Scientist: How does the starting antibody Fv sit on its target, a DUF3081 family protein from Ferrimonas?

Target: MRNQLDTRRLLQVYQKVCDLGVPGPQGYQFKGVLAWRDFDGYTLFLSDQVVTLTLLFHNRYQLDYPDGAALDQFLVRIEAVATAALTVKS

Starting design: VH: EVQLLESGPELVRLGASVKVSCKASGYTFTDFLMYWVKQSHGKSLEWIGYILPGYGTTSYNQKFKGKATLTVDKSSSTAFMHLNSLTSEDSAVYYCARSENIGGRYAGMAYWGQGTSVTVSS VL: DIVMTQAAPSVPVTPGESVSISCRSSKSLDDDYGNTLLYWFLQRPGQSPQLLIYRVSNRASGVPDRFSGSGSGTAFTLRISKVEAEDVGVYYCMQGRDSPSTFGGGTKLDVK

Backbone model:
């Protein structure tokens, strides 16, 4: 597991969920990852509904999770989004 | 208010199965993790696993894989734990517990059921 | 699995006194993301567990100020100032760093 997340890659994941995902009431969802932003548009969120990653200004982030296993599963989902091919959703 | 009502005590035979229920009320059932915890008589608490009812996502303690299966029925806001192939070591009180968030941050298992006593007899 | 050790199985206390309950982990609970997932629970006689403290030092809703948590790494403490008769029960620590989450063996607070 990485000791520090790459915020640039996380922003790319955010954008990919928005581009490829299914729209819903809160935001977009793709491969089990939900993406949305706060009301002012500056704070971005990624979540698998167990773990929430908050992207902040100046290359900062915050993670909120119940345990390490949940975090590991979330990071696997993030990587799956990051590496997903650009294809038409089924 | 948030309430978790577990099913009543169970007396079951060696080798049988049991299904413990946890009926939730006072909140949106699909939005919070539901944990299951075992307490054997005179012993500490053991984490069994959790389920997120909205997606059906589960996580299990490896010790309980193959022993316990966590499911939900969203229409009745009820979580279930199925225990199979019961032995005397499965005799315990089993709790359901709901996660809580305070200030948008995970705060742990804050709401607990009253516990279900399971007694395995020969 | 991370082993959580509460070395004292029982601690006697007189109402009005202060007490500390210790918990040690077999592995540092300080994770790679700056979180320390350490919790305290109270189980009063005949009752379900009650969350007292989350993330080392944060009190759960409705928990009185006399309960406080501290520690880092592998060593953690729950302090109860001015113990009341209703504080009787077994206190458990729990870690969330690694799966499975694990509990300490418990420390019984004997309020005399």
């Amino acid at each position: 597991m990485r000791n520090q997340l790459d915020t640039r890659r996380l922003l790319q994941v955010y954008q990919k969920v928005c581009d490829l995902g299914v729209p819903g009431p809160q935001g977009y969802q793709f491969k089990g990852v939900l993406a949305w932003r706060d009301f002012d548009g500056y704070t971005l969120f990624l979540s698998d509904q167990v773990v929430t990653l908050t992207l902040l200004f100046h290359n900062r982030y915050q993670l909120d999770y119940p345990d390490g296993a949940a975090l590991d599963q979330f990071l696997v989902r993030i990587e799956a989004v990051a590496t997903a091919a650009l294809t038409v959703k089924s | 208010e948030v309430q978790l009502l577990e099913s009543g005590p169970e007396l079951v035979r060696l080798g049988a199965s049991v299904k413990v229920s946890c009926k939730a009320s006072g909140y949106t059932f699909t939005d919070f993790l539901m944990y299951w915890v075992k307490q054997s008589h005179g012993k500490s608490l053991e984490w069994i696993g959790y389920i997120l009812p909205g997606y059906g996502t589960t996580s299990y303690n490896q010790k309980f894989k193959g022993k316990a299966t966590l499911t939900v029925d969203k229409s009745s806001s009820t979580a279930f734990m199925h225990l199979n192939s019961l032995t005397s070591e499965d005799s315990a009180v089993y709790y359901c517990a709901r996660s809580e968030n305070i200030g948008g941050r995970y705060a742990g298992m804050a709401y607990w059921g009253q516990g279900t006593s399971v007694t395995v007899s020969s | 699995d991370i082993v959580m050790t509460q070395a004292a199985p029982s601690v006697p206390v007189t109402p009005g006194e202060s007490v500390s309950i210790s918990c040690r982990s077999s592995k540092s609970l300080d994770d790679d993301y700056g979180n320390t997932l350490l919790y305290w629970f109270l189980q009063r006689p005949g009752q379900s567990p009650q969350l007292l403290i989350y993330r080392v030092s944060n009190r759960a809703s409705g928990v009185p100020d006399r309960f406080s948590g501290s520690g880092s790494g592998t060593a953690f403490t729950l302090r109860i100032s001015k113990v009341e008769a209703e504080d009787v029960g077994v206190y458990y620590c729990m870690q969330g760093r690694d799966s499975p989450s694990t509990f300490g063996g418990g420390t019984k607070l004997d309020v005399k």

Colleague: The structures and the direction of each binding change are computed, with no measurement to confirm them. Numbering runs sequentially along each chain.

The Fv surrounds the target stretch from Asp64 to Gly68. VH Tyr106 lies against Tyr65 and Pro66, VL Asp31 and Asn35 hydrogen-bond to Tyr65, and VH Arg105 and VL Arg55 form salt bridges with Asp64. The CDR-L3 backbone bonds to Gly68. Alongside, VH Leu33, Leu52 and Tyr55 cover a target loop at Gln49 and Val50.

Scientist: What happens with VH Y35R and VL S101R together?

Colleague: They are predicted to destabilize the complex greatly. VH Tyr35 in CDR-H1 originally grazes target Pro66, and VL Ser101 in CDR-L3 grazes target Asp67. The candidate cannot be placed reliably. Two long, charged side chains may be hard to accommodate here, but neither can be blamed individually.

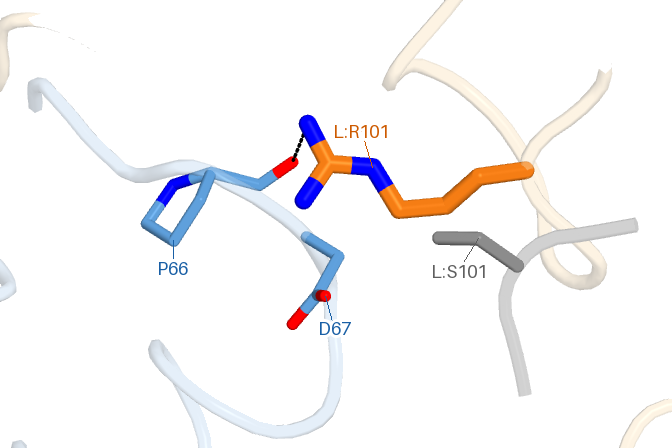
VL S101R near target Pro66 and Asp67, with the old side chain gray, the new one orange and target residues blue. These views use one predicted model apiece and draw its polar contacts as dashes; some don't hold up in repeat predictions, and the text doesn't count them.

Scientist: And VL Y39T, in CDR-L1?

Colleague: It is predicted to be neutral. The tyrosine only brushes target Pro66, and the smaller threonine makes no consistent contact, so the ring seems dispensable. The starting design remains the current lead.

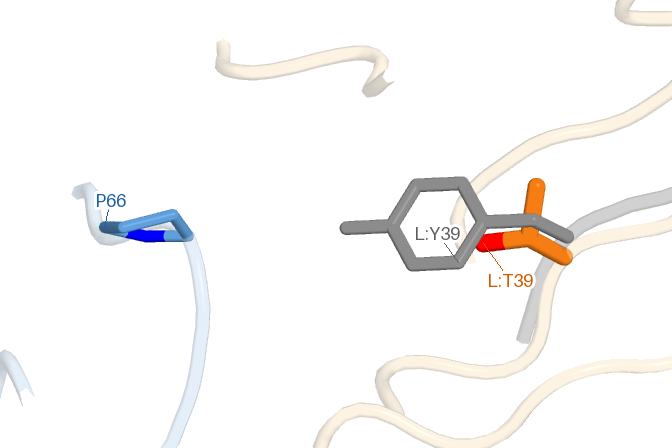
VL Y39T beside target Pro66.

Scientist: What about VL N35A in the same loop?

Colleague: The modelled interface deteriorates sharply. The asparagine both hydrogen-bonds to target Tyr65 and rests against it. Alanine has no side-chain amide to make that bond, and the binding pose becomes uncertain, suggesting that this polar contact helps anchor the loop.

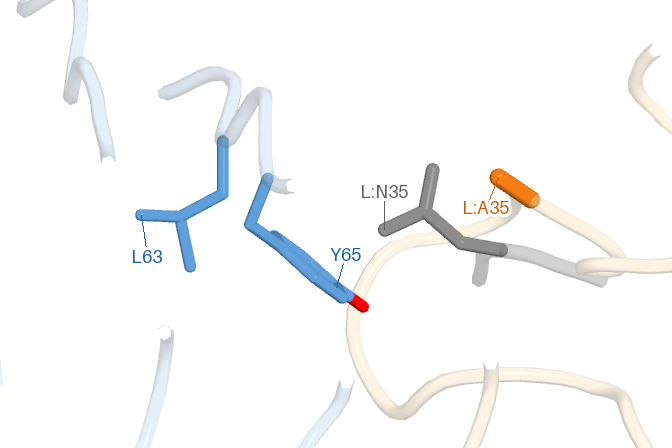
VL N35A laid onto the earlier pose, with target Leu63 and Tyr65.

Scientist: How does VL D32S, also in CDR-L1, fare?

Colleague: It is expected to hurt. Aspartate lightly touches target Arg2 and Asn3, and serine remains just as peripheral while also brushing Gln4. Elsewhere, VH Tyr50 gains packing against target Pro66 and VH Leu33 loses target Val50. Removing a negative charge near Arg2 might contribute, though these contacts do not settle the cause.

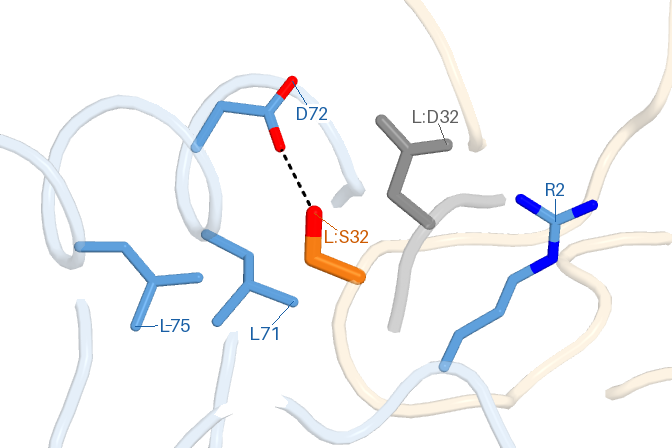
VL D32S with target Arg2, Leu71, Asp72 and Leu75, the old binder laid onto the new pose.

Scientist: Suppose VH Y50W is paired with VL S101R?

Colleague: That is a far poorer predicted binder. VH Tyr50 in CDR-H2 originally skims target Val50, Asp67 and Ala70, with VL Ser101 also near Asp67. Both replacements add bulk, and no dependable pose emerges. S101R has now appeared in two unfavorable pairs, which makes it suspect without isolating its effect.

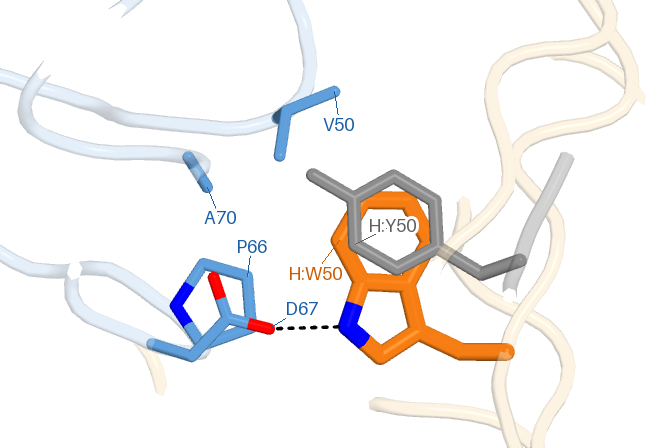
VH Y50W among target Val50, Pro66, Asp67 and Ala70.

Scientist: What does VL D32E do?

Colleague: The modelled interface is about as good as before. Glutamate keeps the charge and reaches farther, settling against target Arg2, which VL Tyr33 now contacts too. This extra packing at the edge brings no clear advantage, so the substitution is not kept.

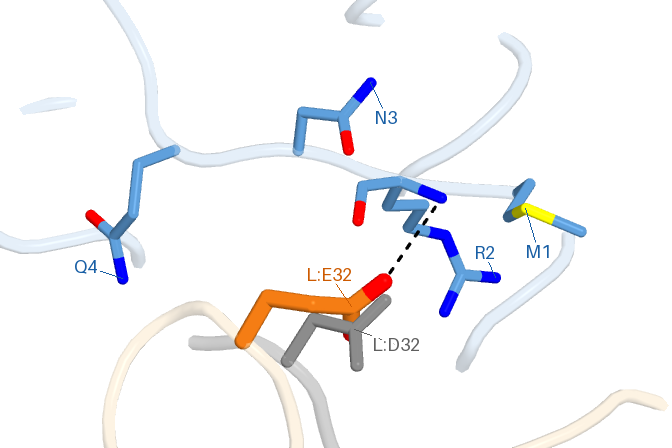
VL D32E beside target Met1, Arg2, Asn3 and Gln4.

Scientist: And VH Y35N with VH Y106H?

Colleague: The pair is predicted to be strongly deleterious. VH Tyr106 in CDR-H3 normally covers target Tyr65 and Pro66 while its backbone bonds to Asp64, and VH Tyr35 borders that same proline. Smaller, more polar residues may cover this patch poorly, but the pose is unreliable and the two effects cannot be separated.

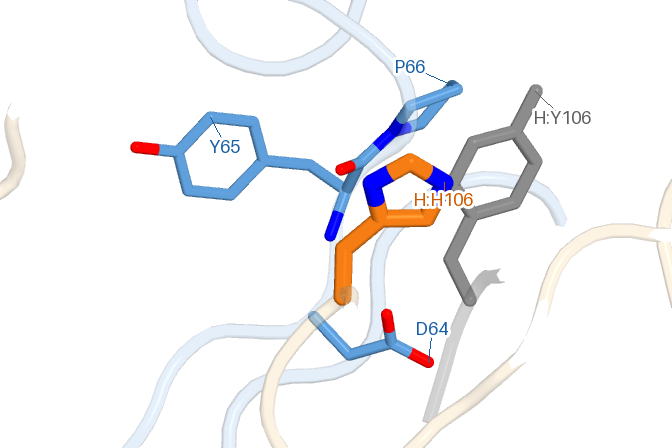
VH Y106H with target Asp64, Tyr65 and Pro66.

Scientist: How about VH L52K, in CDR-H2?

Colleague: It is predicted to destabilize the complex. Leucine lies against target Gln49 and Val50. Lysine keeps Val50 and adds a salt bridge to target Asp48 and a hydrogen bond to its backbone, but approaches the positive target Arg77. Although VH Tyr55 and Tyr106 gain contacts, packing is lost between VH Leu33 and target Pro66, VH Tyr55 and target Gln49, and VL Asn35 and target Tyr65. Repulsion and disturbed packing plausibly outweigh the new bonds.

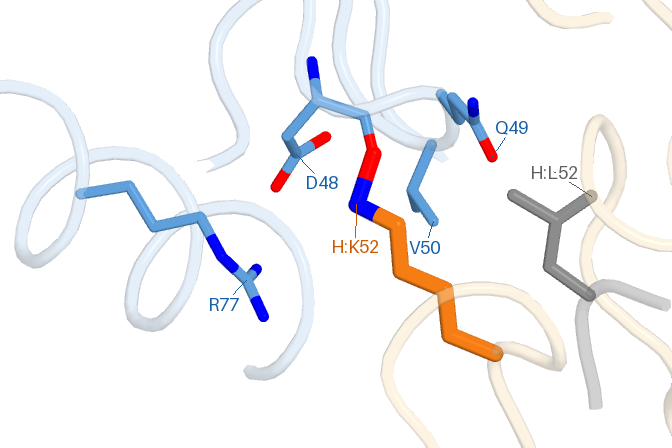
VH L52K among target Asp48, Gln49, Val50 and Arg77.

Scientist: What follows from VL G96D, in CDR-L3?

Colleague: It is expected to hurt badly. The glycine makes a backbone-to-backbone hydrogen bond with target Gly68, whereas the aspartate candidate has no trustworthy pose. Such a close approach may leave little room for a side chain, especially an acidic one near target Asp67.

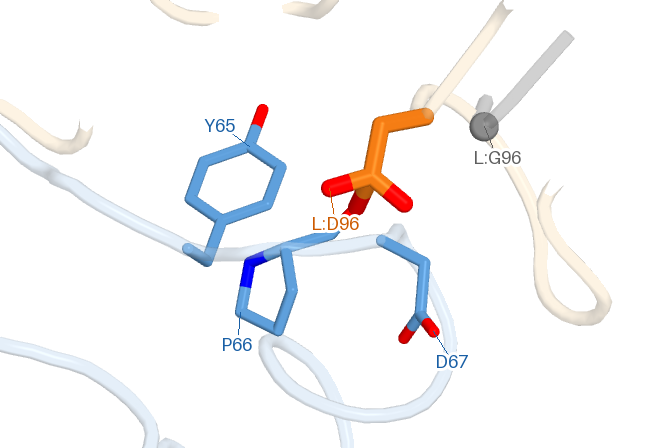
VL G96D near target Tyr65, Pro66 and Asp67.

Scientist: And VL L37S, back in CDR-L1?

Colleague: The modelled interface deteriorates severely. Leucine presses against target Tyr65 and Asp67, and with serine the Fv's placement is uncertain. A small polar residue probably cannot replace that nonpolar surface.

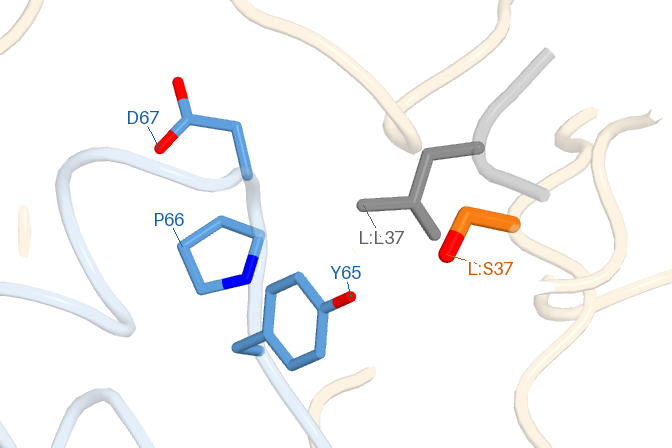
VL L37S with target Tyr65, Pro66 and Asp67.

Scientist: What about VH L33I plus VH T57S?

Colleague: This candidate is a poorer predicted binder. VH Leu33 in CDR-H1 originally spans target Val50 and Pro66, while VH Thr57 in CDR-H2 just reaches target Arg77. Both substitutions preserve chemical character but alter branching, so shape may matter. Without a reliable pose, the cause stays open.

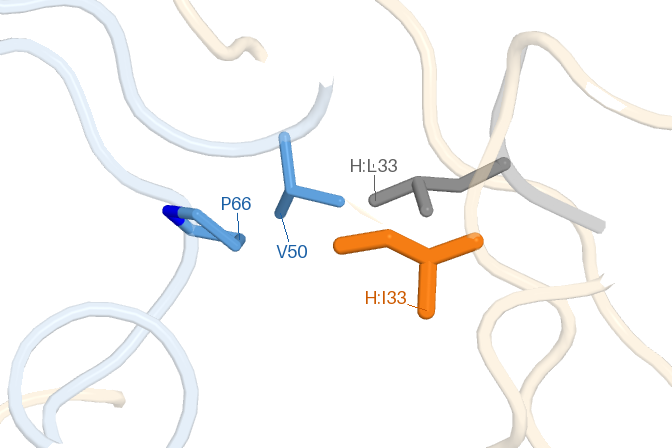
VH L33I beside target Val50 and Pro66.

Scientist: How does VH Y106F compare?

Colleague: It is predicted to be neutral. Phenylalanine preserves the backbone bond to target Asp64 and the packing against Tyr65 and Pro66, suggesting that the ring matters more than its hydroxyl. The starting design is still the current lead.

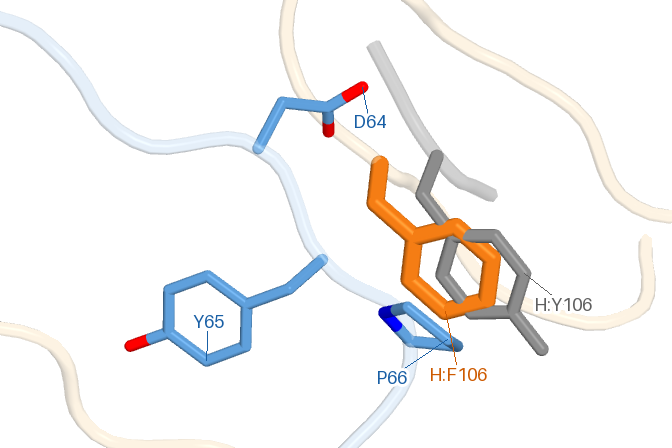
VH Y106F with target Asp64, Tyr65 and Pro66.

Scientist: What if VL D32S comes with VL S101E?

Colleague: The modelled interface improves, and both substitutions enter the current lead. VL Ser32 now makes a backbone-to-backbone bond with target Asn3, and VL Glu101 rests against target Asp67, which serine only grazed. VH Tyr50 and Thr57 gain packing against target Pro66 and Val50 respectively, while VH Leu33 and Arg105 lose theirs against Val50 and Asp64.

Since D32S alone is unfavorable, S101E appears to make the difference in this pairing. That is surprising beside another acid, but better packing may offset the repulsion.

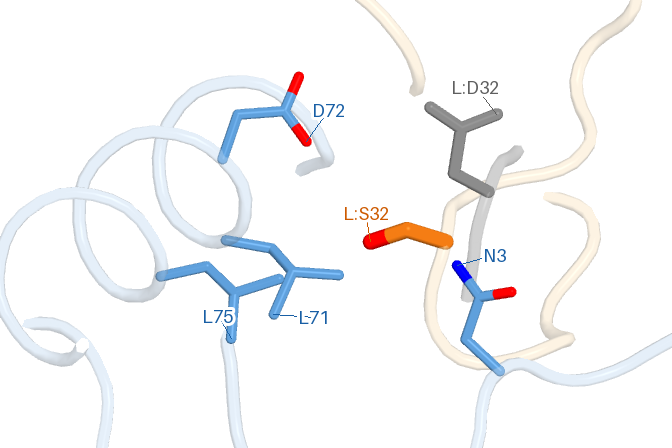
VL D32S with target Asn3, Leu71, Asp72 and Leu75, the old binder laid onto the new pose.

Scientist: And VH R105Q, in CDR-H3?

Colleague: It is predicted to be beneficial and is carried forward. By this stage the arginine only brushes target Leu63 and Asp64. Glutamine hydrogen-bonds to the Leu63 backbone, although VL Ser32 loses its bond to target Asn3. A shorter, neutral amide seems better matched to this target strand.

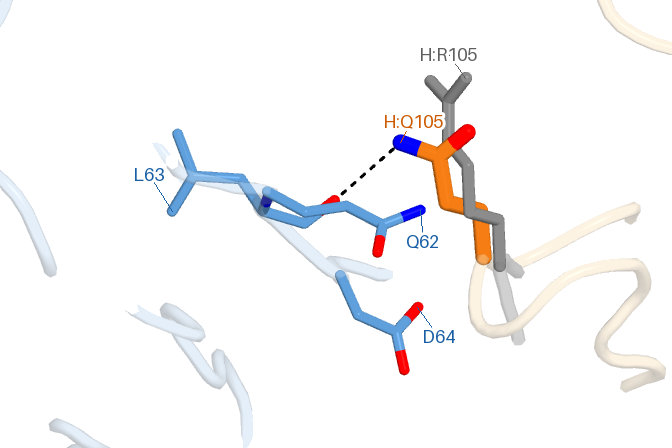
VH R105Q along target Gln62, Leu63 and Asp64.

Scientist: What do VH Y50N and VL S32G do together?

Colleague: They are predicted to destabilize the complex substantially. VH Tyr50 lies against target Pro66, but asparagine merely skims Asp67 and Ala69, and glycine gives up serine's light contacts. The pose shifts: VH Tyr35 gains target Asp67, VH Leu33 trades Pro66 for Val50, and VH Tyr55 and Thr57 lose contacts with target Gln49. Uncovering the proline or loosening CDR-L1 could each contribute.

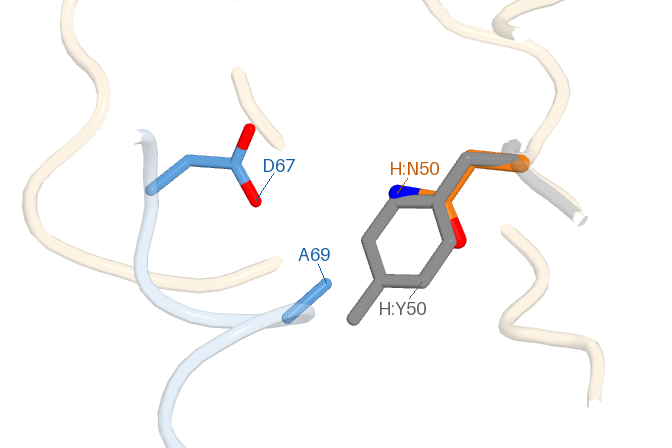
VH Y50N with target Asp67 and Ala69, the old binder laid onto the new pose.

Scientist: How about VH N101R, in CDR-H3?

Colleague: It is predicted to stabilize the complex and joins the current lead. Asparagine scarcely reaches target Asp64, whereas arginine forms a salt bridge with it. VL Arg97 also gains a backbone bond to target Gly68. Length and positive charge together probably suit this approach to the acid.

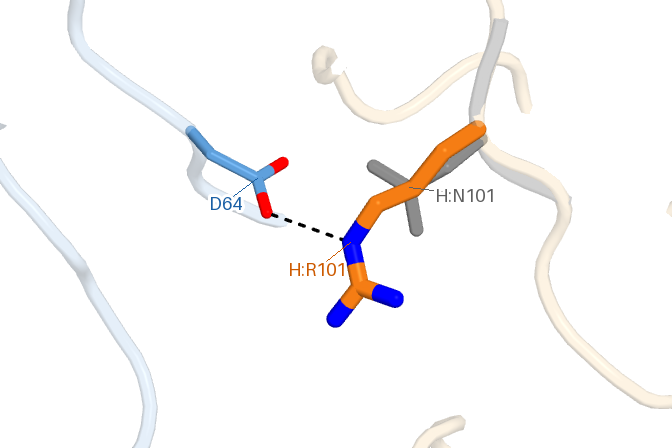
VH N101R beside target Asp64.

Scientist: And VH I102Y with VH Q105R?

Colleague: That combination is expected to hurt. Neither residue at VH position 102 contacts the target consistently. At 105, glutamine's packing against target Gln62 gives way to arginine's faint contact with Asp64. VH Gly103 loses its backbone bond to Gln62, though VH Arg101 gains packing against Asp64. This fits the earlier preference for glutamine, but I102Y could also affect the loop.

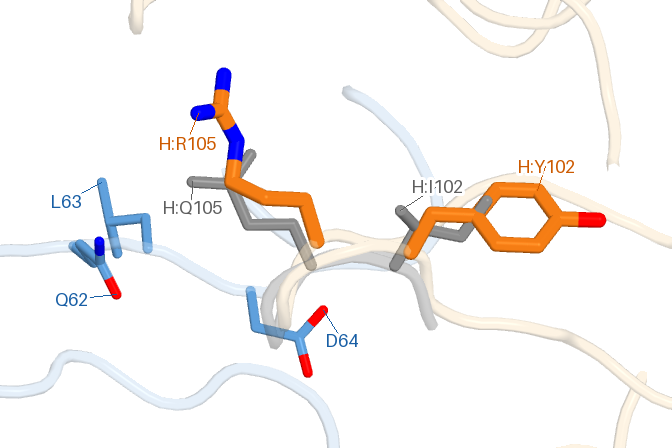
VH Q105R and I102Y with target Gln62, Leu63 and Asp64.

Scientist: What does VL Y33M do in CDR-L1?

Colleague: It is predicted to be neutral and is not kept. Tyrosine lies against target Tyr61, Leu63 and Tyr65, and methionine against Leu5, Leu63 and Leu71. VL Arg97 loses its backbone bond to target Gly68. This hydrophobic patch apparently accepts either a ring or a flexible nonpolar chain.

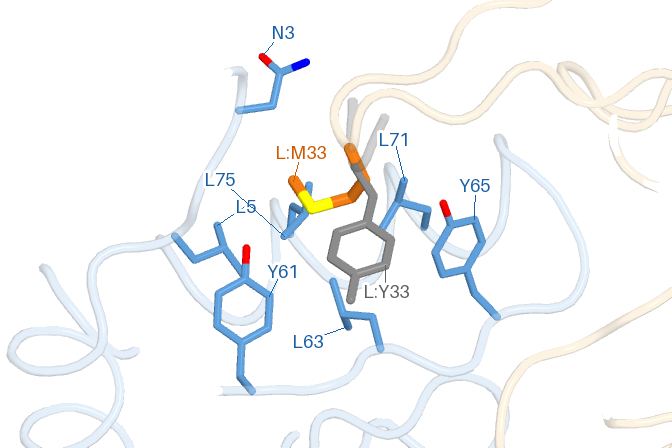
VL Y33M among target Asn3, Leu5, Tyr61, Leu63, Tyr65, Leu71 and Leu75.

Scientist: Which design comes out best overall?

Colleague: The one carrying VL D32S, VL S101E, VH R105Q and VH N101R. It is a far better predicted binder than the start, with a confidently modelled interface.

Final design: VH: EVQLLESGPELVRLGASVKVSCKASGYTFTDFLMYWVKQSHGKSLEWIGYILPGYGTTSYNQKFKGKATLTVDKSSSTAFMHLNSLTSEDSAVYYCARSERIGGQYAGMAYWGQGTSVTVSS VL: DIVMTQAAPSVPVTPGESVSISCRSSKSLDDSYGNTLLYWFLQRPGQSPQLLIYRVSNRASGVPDRFSGSGSGTAFTLRISKVEAEDVGVYYCMQGRDSPETFGGGTKLDVK

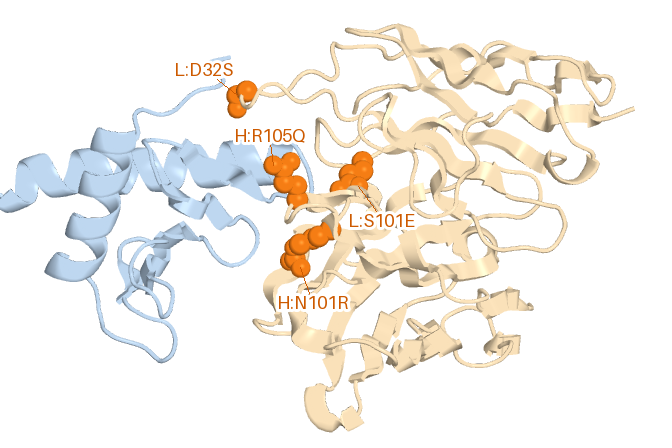
The whole final complex, with the target pale blue, the binder pale orange and side chains that differ from the start as orange spheres.

Scientist: So what does this target want from a binder?

Colleague: The predictions favor close coverage of target Tyr65, Pro66 and Asp67: an aromatic ring at VH 106, a hydrogen-bonding amide at VL 35 and leucine's bulk at VL 37, with glycine at VL 96 against the target backbone. VH Leu33, Tyr50 and Leu52 extend that packing across target Pro66 and Val50, though the first two are only varied in pairs.

Along the target strand from Gln62 to Asp64, they favor arginine at VH 101 for the salt bridge and neutral glutamine at VH 105. Glutamate at VL 101 is favored together with serine at VL 32. There is room for methionine at VL 33, threonine at VL 39 or phenylalanine at VH 106.

They disfavor shrinking the residues around target Tyr65, placing aspartate at VL 96, and the pairs containing arginine at VL 101. They also disfavor lysine at VH 52, where a new salt bridge comes with a nearby like charge and lost packing.